Designing an antibody Fv against SdpR

The target is the bacterial transcriptional repressor SdpR: MKPGGYEVAASARLDATFLALADPTRRAILARLALGEASVMELAAPFTMSQPAISKHLKVLERAGLVRVGQDAQRRPRRLDGEALQAASVWIEKCRAEWEANYQRLDRLLAALQRGERPGGRAPRKTSPRARR

The starting Fv, with VH and VL each numbered sequentially: VH: QVQLVESGGGLVQPGRSLRLSCAASGFTFSSASMHWVRQVPGKGLEWVSGINHEDGKKVYADFVKGRFTIARDNAKNSLFLQMNSLRAEDTALYYCAKADSDDDLRPARMDVWGQGTTVTVSS VL: AIQMTQSPSSLSASVGDRVTITCRTSQTVILFVNWYQQKPGKAPKLLIYDATNLQSGVPSRFSGSGYGTDFTLTISSLQPEDFATYFCQQGLYAPLAFGQGTKVEIK

Computed backbone of the complex, before any changes:
């Protein structure tokens, strides 16, 4: 039994996905593959980068599980693999939803204080969200 | 200091040919992708062609339609544009530009430009 | 080819003004938009690369932002030497493309 090994392997896959996504060039390649599969040659043609550069990016994306080789043995087209991308999206959404839930709790507290109710805590600090552009 | 000096412009009749040159100095020429960009006086910039330093990939604007050929000679630190079947609308100031990138895996930007050479196509 | 539309085509401003120029692309270029400055009779000069990065030697009053299809060049406090024409350019796809330019004039 190796629960820690299983959890480490799952975390390592997510880490690889985020590392691969942390490059805008690789995101451009993924955006193109979202529209359909392509061989390395077909994928490189519309980009300004060289075919060797595209091949290097594709290797990173394949190791991260974001791209896989399709069924045509001769063209060896690359295609988007949605499973790794969905895992990253789920993690991001969990963070966003938790943040929103905490903000709604604050709003309810502020509304209660404005009605003269006596919640069991300090009034929140009154600051405008100045950290806007 | 990085320098790009264009030459080979001039007055030519429609249908004729002209070869532009760009002499490069102050950087490792073979490590930089290179571009041609043109500008009609009083008008905007129009990208013409580029050549990648890694694999020699050549790209052209749609208006070229096989009339122009970009080339480089790394031994002579020189970029060229062979312009055939010239038309009046090819009249412009032609710039040579050097690409730069944070690494070879990302799209480049044109960080150094020459002063241009004028091509006039008129009968 | 990707269409790049700058707005406005020209503007008049005074020294010290905040100036904003926008660039819209016909399809996403992620962040691969560069900005160039050109003064009359001179070659273009790179200001901003990859949407937000300030080129070496460019004053910090210049900044860029944007992602996808909408990009902005901002001059926080316009100086006399900033009166010029500004071009956006996408570098992701061949053929490369420039916006039509924005001329910034003294009021």
């Amino acid at each position: 039994m190796k629960p820690g090994g299983y959890e480490v392997a799952a975390s390592a896959r997510l880490d690889a996905t985020f590392l691969a996504l942390a490059d805008p060039t690789r995101r451009a390649i993924l955006a193109r593959l979202a529209l359909g599969e392509a061989s390395v040659m077909e994928l490189a043609a519309p980009f300004t980068m060289s075919q060797p550069a595209i091949s290097k990016h594709l290797k990173v994306l394949e190791r991260a599980g974001l791209v896989r080789v399709g069924q045509d043995a001769q063209r060896r087209p690359r295609r988007l693999d949605g499973e790794a991308l969905q895992a990253a999206s789920v993690w991001i959404e969990k963070c966003r939803a938790e943040w929103e839930a905490n903000y709604q709790r604050l709003d309810r507290l502020l509304a209660a204080l404005q009605r003269g109710e006596r919640p069991g805590g300090r009034a929140p600090r009154k600051t405008s969200p100045r950290a806007r552009r | 200091q990085v320098q790009l000096v264009e030459s080979g412009g001039g007055l030519v009749q429609p249908g004729r040919s002209l070869r532009l040159s760009c002499a490069a100095s102050g950087f490792t020429f073979s490590s930089a992708s290179m571009h041609w960009v043109r500008q009609v006086p009083g008008k905007g910039l129009e990208w013409v062609s580029g050549i990648n330093h890694e694999d020699g990939k050549k790209v052209y604007a749609d208006f070229v339609k096989g009339r122009f050929t970009i080339a480089r000679d790394n031994a002579k630190n020189s970029l060229f544009l062979q312009m055939n079947s010239l038309r009046a609308e090819d009249t412009a100031l032609y710039y040579c530009a050097k690409a730069d990138s944070d690494d070879d895996l990302r799209p480049a930007r044109m960080d150094v430009w020459g002063q241009g050479t004028t091509v006039t196509v008129s009968s | 080819a990707i269409q790049m539309t700058q707005s406005p085509s020209s503007l008049s401003a005074s020294v010290g003004d905040r100036v904003t120029i926008t660039c819209r692309t016909s399809q996403t270029v992620i962040l691969f938009v560069n900005w160039y400055q050109q003064k009359p009779g001179k070659a273009p000069k790179l200001l901003i690369y990859d949407a937000t990065n300030l080129q070496s030697g460019v004053p910090s009053r210049f900044s860029g932002s944007g992602y996808g299809t909408d990009f902005t060049l901002t001059i926080s406090s316009l100086q006399p030497e900033d009166f010029a024409t500004y071009f956006c350019q996408q570098g992701l796809y061949a053929p490369l493309a420039f916006g039509q330019g924005t001329k910034v004039e003294i009021k």

All structures and binding outcomes here are computed predictions, untested by experiment.

1. VL G91, in CDR-L3, hydrogen-bonds through its backbone to target T48. True or false: G91→E strengthens predicted binding. False; it becomes far weaker, and the starting Fv remains the working design. No reliable pose emerges, perhaps because this site cannot accommodate a long, charged side chain.

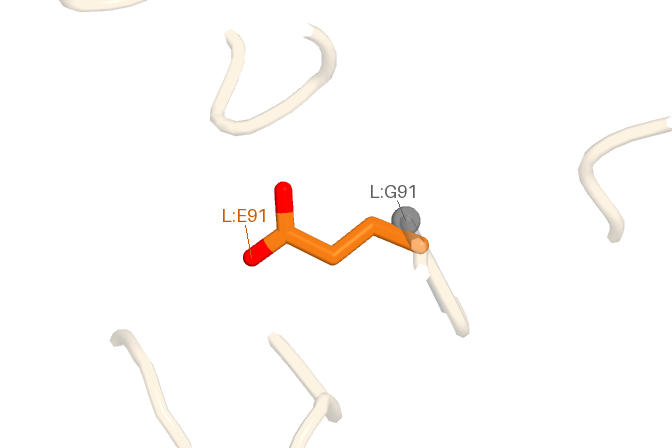
VL G91→E, with the old residue gray, the new one orange and no target residue (blue in other close-ups) near enough to show. The close-ups each come from a single predicted structure, whose polar contacts are dashed; a bond that most other predictions lack is treated as absent in the text.

2. VH D55, in CDR-H2, lies against target S50 and P52 and hydrogen-bonds to the Q51 backbone. In CDR-L1, VL L31 touches target P24, and VL F32 touches P24 and T25. Judge the variant combining VH D55→A, VL L31→I and VL F32→L: does predicted binding drop? Yes, steeply. The complex cannot be placed with confidence. Losing a polar group and an aromatic ring could each matter, but their effects are not separated.

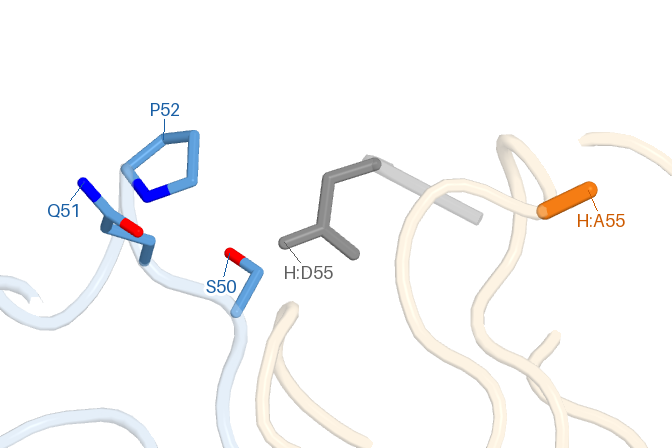
VH D55→A beside target S50, Q51 and P52, with the variant overlaid on the earlier pose.

3. VH P107, in CDR-H3, rests on target T25 and M49. Should P107→L be considered a downgrade from the working design? Yes, a predicted downgrade. Leucine only grazes target T48, and VH L105 loses its hold on target K56 and H57. VH D104 gains hydrogen bonds to target T25 and H57 but comes near the like-charged D23. Proline's rigidity probably helps position the loop.

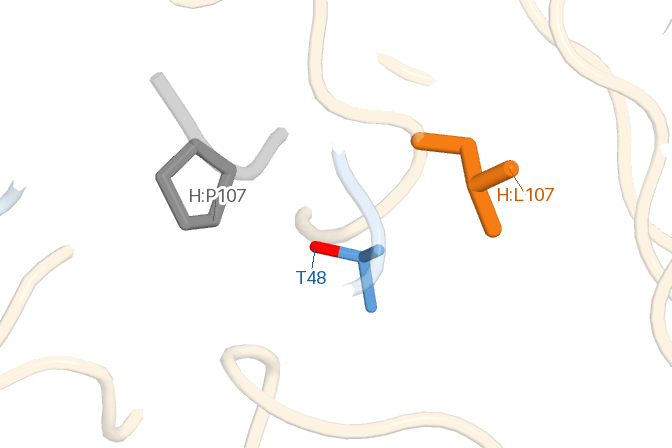
VH P107→L near target T48, with the old binder overlaid on the new pose.

4. VL L92, in CDR-L3, nestles against target A28, F47 and M49 while its backbone hydrogen-bonds to T48. VL L96 touches target T48, and VL L31 touches P24. Predict the consequence of VL L31→V, L92→N and L96→T together. Probably much weaker engagement. No dependable pose is found. The mutations all trim hydrophobic surface, a plausible cause, though none can be singled out.

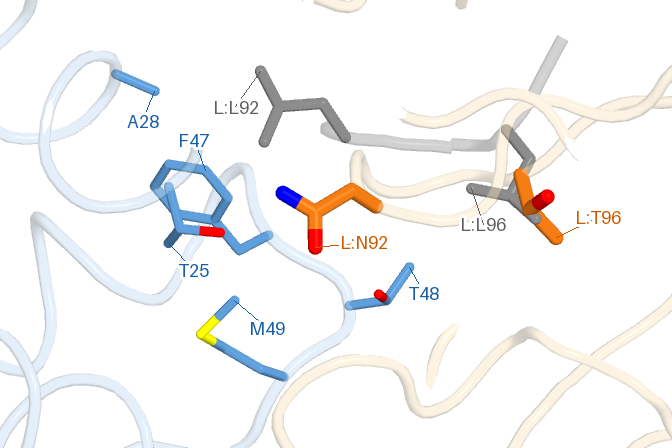
VL L92→N and L96→T among target T25, A28, F47, T48 and M49.

5. VL G91 reaches target T48 through its backbone alone. True or false: G91→L weakens predicted binding. True, by a wide margin. The hydrogen bond survives, but neighboring VL L92 loses target M49. The branched, nonpolar side chain may disturb how the loop sits.

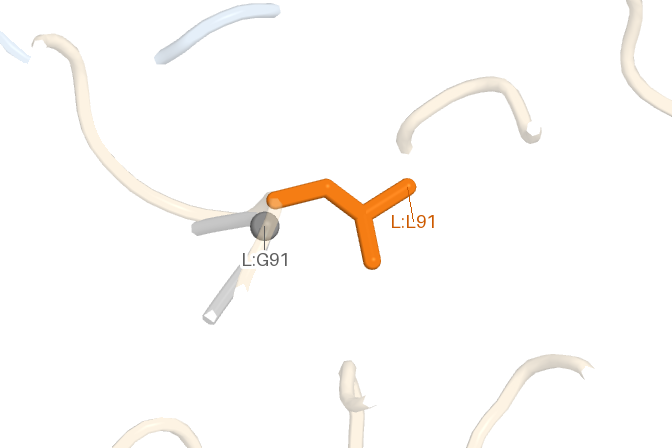
VL G91→L, with no target residue near enough to show.

6. VL L92 fills the patch formed by target A28, F47 and M49. Would L92→F leave the Fv binding any differently? Yes, far more weakly in the prediction. There is no trustworthy pose to inspect. Phenylalanine is also hydrophobic, so its larger, flatter shape is the likely problem.

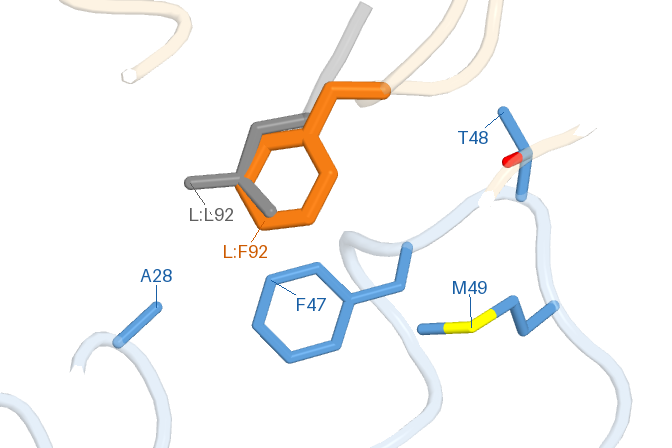
VL L92→F beside target A28, F47, T48 and M49.

7. VH D55 contacts target S50, P52 and the Q51 backbone. True or false: D55→S strengthens predicted binding. False; it gets weaker. Serine makes no lasting contact. The hydrogen bonds from VH E54 to target S50 and from VL Y67 to target R27 also go, as does VH R106's contact with target P24. Serine seems too short to replace aspartate as an anchor.

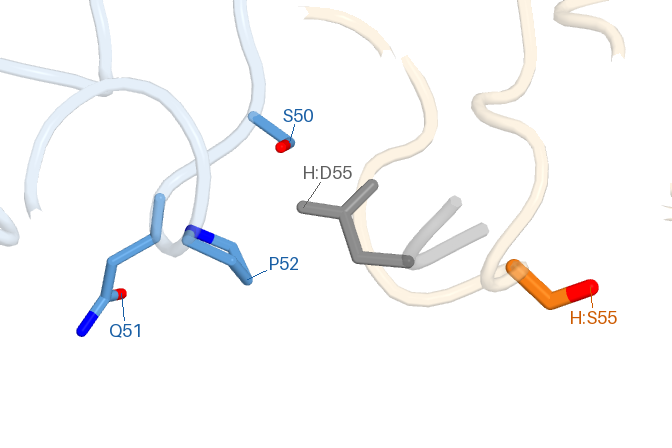
VH D55→S beside target S50, Q51 and P52.

8. VL Y93, in CDR-L3, lies against target P46 and F47. Judge the Y93→D variant: does predicted binding drop? Yes, sharply. No convincing pose results. An aromatic ring suits these nonpolar residues, whereas a short carboxylate would probably cover little and be costly to bury.

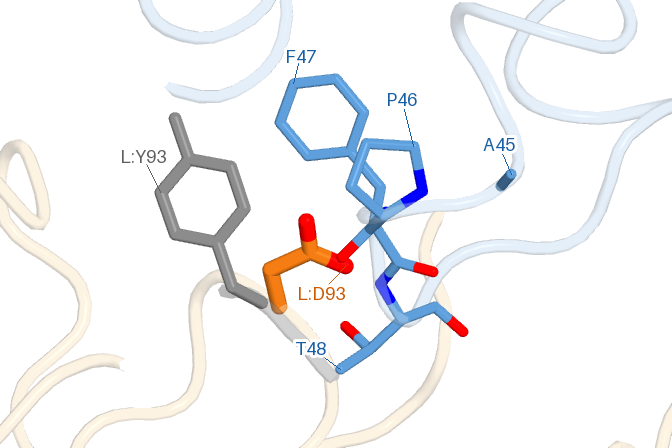
VL Y93→D near target A45, P46, F47 and T48, with the variant overlaid on the earlier pose.

9. VL G91 offers target T48 a backbone hydrogen bond. Is G91→N a downgrade from the working design? No, a predicted upgrade, and it becomes the working design. The same bond remains and nothing new touches the target, so contacts do not explain the gain. Compact, neutral and polar, asparagine may support the loop in a way glutamate and leucine cannot.

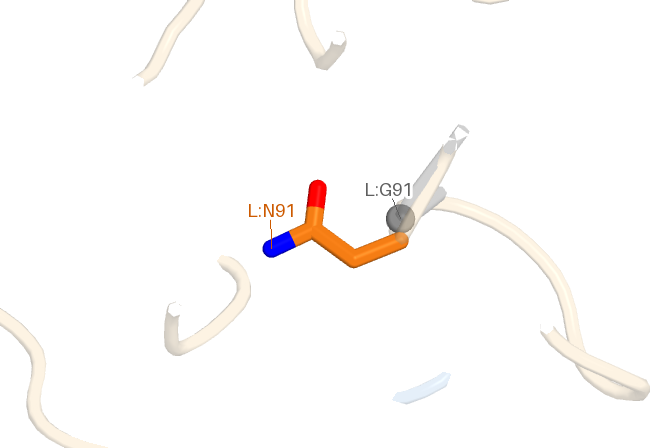
VL G91→N, with no target residue near enough to show.

10. VL A94, in CDR-L3, shares a backbone-to-backbone hydrogen bond with target P46. Predict the consequence of A94→H. Probably stronger engagement, so the mutation joins N91 in the working design. Histidine keeps the bond and adds packing on target T48. That apparently outweighs the loss of VH K57's bond to the target F47 backbone, VH L105's packing on target H57 and VL L96's on T48.

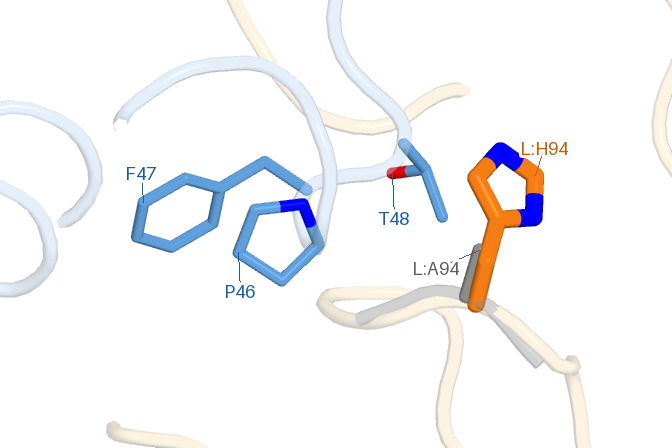
VL A94→H beside target P46, F47 and T48.

11. VL L92 covers target A28, F47 and M49, with its backbone bonded to T48. True or false: L92→H weakens predicted binding. True, greatly. Histidine retains F47 and backbone-to-backbone bonding with T48 but loses A28 and M49, while VL F32 slips off target T25. As with phenylalanine, a ring seems a poor substitute for leucine's branched shape.

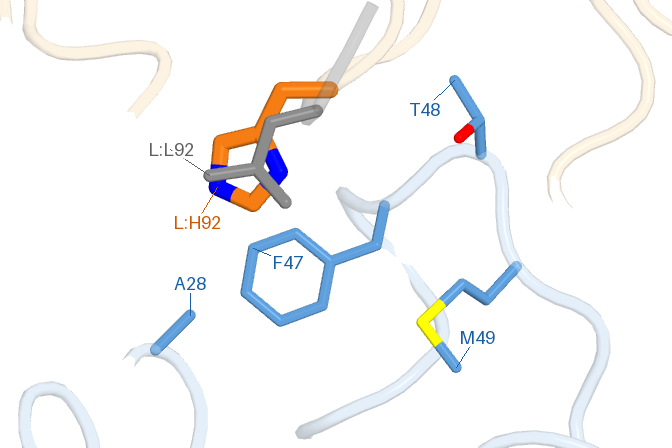
VL L92→H beside target A28, F47, T48 and M49.

12. VL H94 touches target T48 and pairs with the P46 backbone. Would H94→D leave the Fv binding any differently? Yes, it is expected to bind much more weakly. Aspartate preserves these contacts, and VH K57 regains the target F47 backbone, but VL L92 loses target M49. That hardly explains so large a fall; a negative charge may be unwelcome near the target's backbone carbonyls.

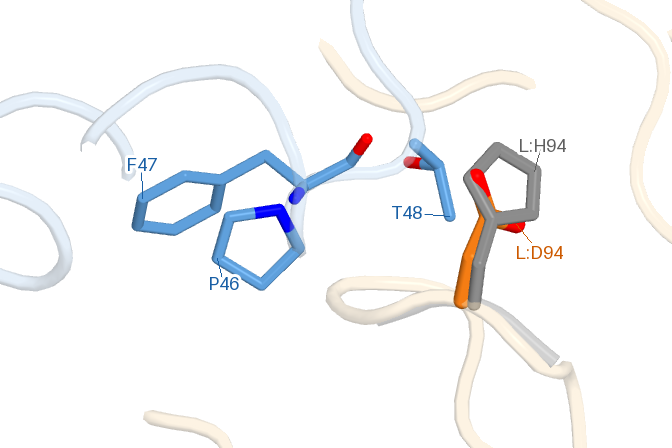
VL H94→D beside target P46, F47 and T48.

13. VH H53, in CDR-H2, has no consistent target contact. VL Y93 lies on target P46 and F47, and VL H94 meets P46 and T48. True or false: combining VH H53→W, VL Y93→F and VL H94→R strengthens predicted binding. False; it becomes far weaker. Tryptophan still makes no consistent contact, and phenylalanine keeps tyrosine's partners. Arginine adds packing and a hydrogen bond at target F47, while VH K57 loses the target A45 backbone. The arginine may compete with that lysine, but the cause is not isolated.

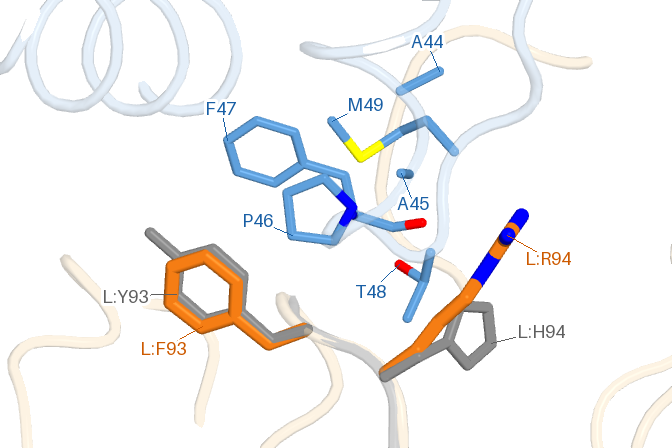
VL H94→R and Y93→F along target A44 to M49.

14. VH K57, in CDR-H2, hydrogen-bonds to the target A45 backbone. VL I30, in CDR-L1, touches target P24 and A28, and VL L31 touches P24. Judge the variant combining VH K57→R, VL I30→F and VL L31→I: does predicted binding drop? No, it climbs, and these mutations are kept. Arginine bonds to the backbone of target A44, A45 and F47 and packs on A45; its broad guanidinium suits clustered carbonyls at a helix end. Phenylalanine lies on target R27 and A28, and isoleucine keeps P24. VH N52 gains target S50, while VL Y67 loses its bond to target R27. No single mutation can claim the credit.

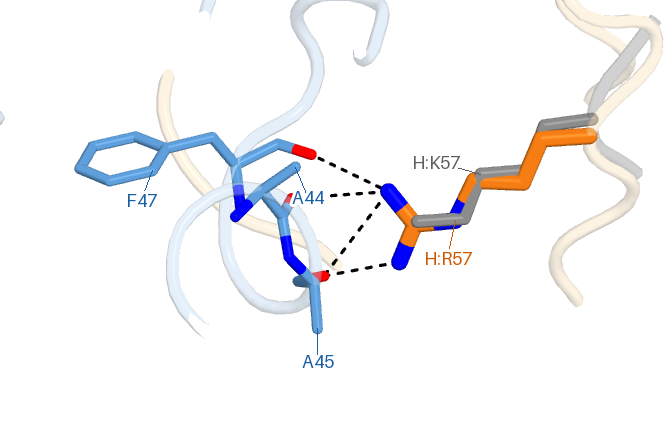
VH K57→R beside target A44, A45 and F47.

The best design carries VH K57→R and VL I30→F, L31→I, G91→N and A94→H. Its interface is modelled with confidence, and it is predicted to bind far better than the starting Fv.

Its sequence is: VH: QVQLVESGGGLVQPGRSLRLSCAASGFTFSSASMHWVRQVPGKGLEWVSGINHEDGRKVYADFVKGRFTIARDNAKNSLFLQMNSLRAEDTALYYCAKADSDDDLRPARMDVWGQGTTVTVSS VL: AIQMTQSPSSLSASVGDRVTITCRTSQTVFIFVNWYQQKPGKAPKLLIYDATNLQSGVPSRFSGSGYGTDFTLTISSLQPEDFATYFCQQNLYHPLAFGQGTKVEIK

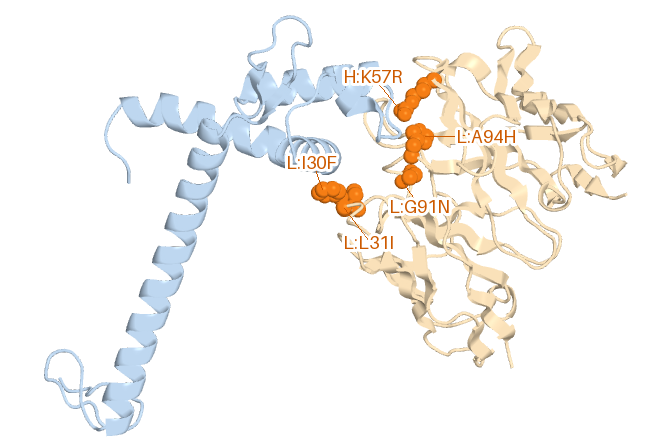
The final complex, with the target pale blue, the binder pale orange and the side chains changed from the start as orange spheres.

The predictions favor a binder whose CDR-L3 pairs with the backbone of the target's P46–T48 loop. They favor leucine at VL 92 against target A28, F47 and M49, an aromatic ring at VL 93 over P46 and F47, asparagine at VL 91 and histidine at VL 94. In VH, they favor aspartate at 55 for target S50 and Q51, and proline at 107 against M49, with L105 reaching target A53, K56 and H57. Arginine at VH 57 and hydrophobic residues at VL 30–32, covering target P24 to A28, also feature, though they were varied only in combinations. The changes to avoid are acidic residues at VL 91, 93 or 94, leucine at VL 91 or VH 107, rings at VL 92 and a shortened side chain at VH 55.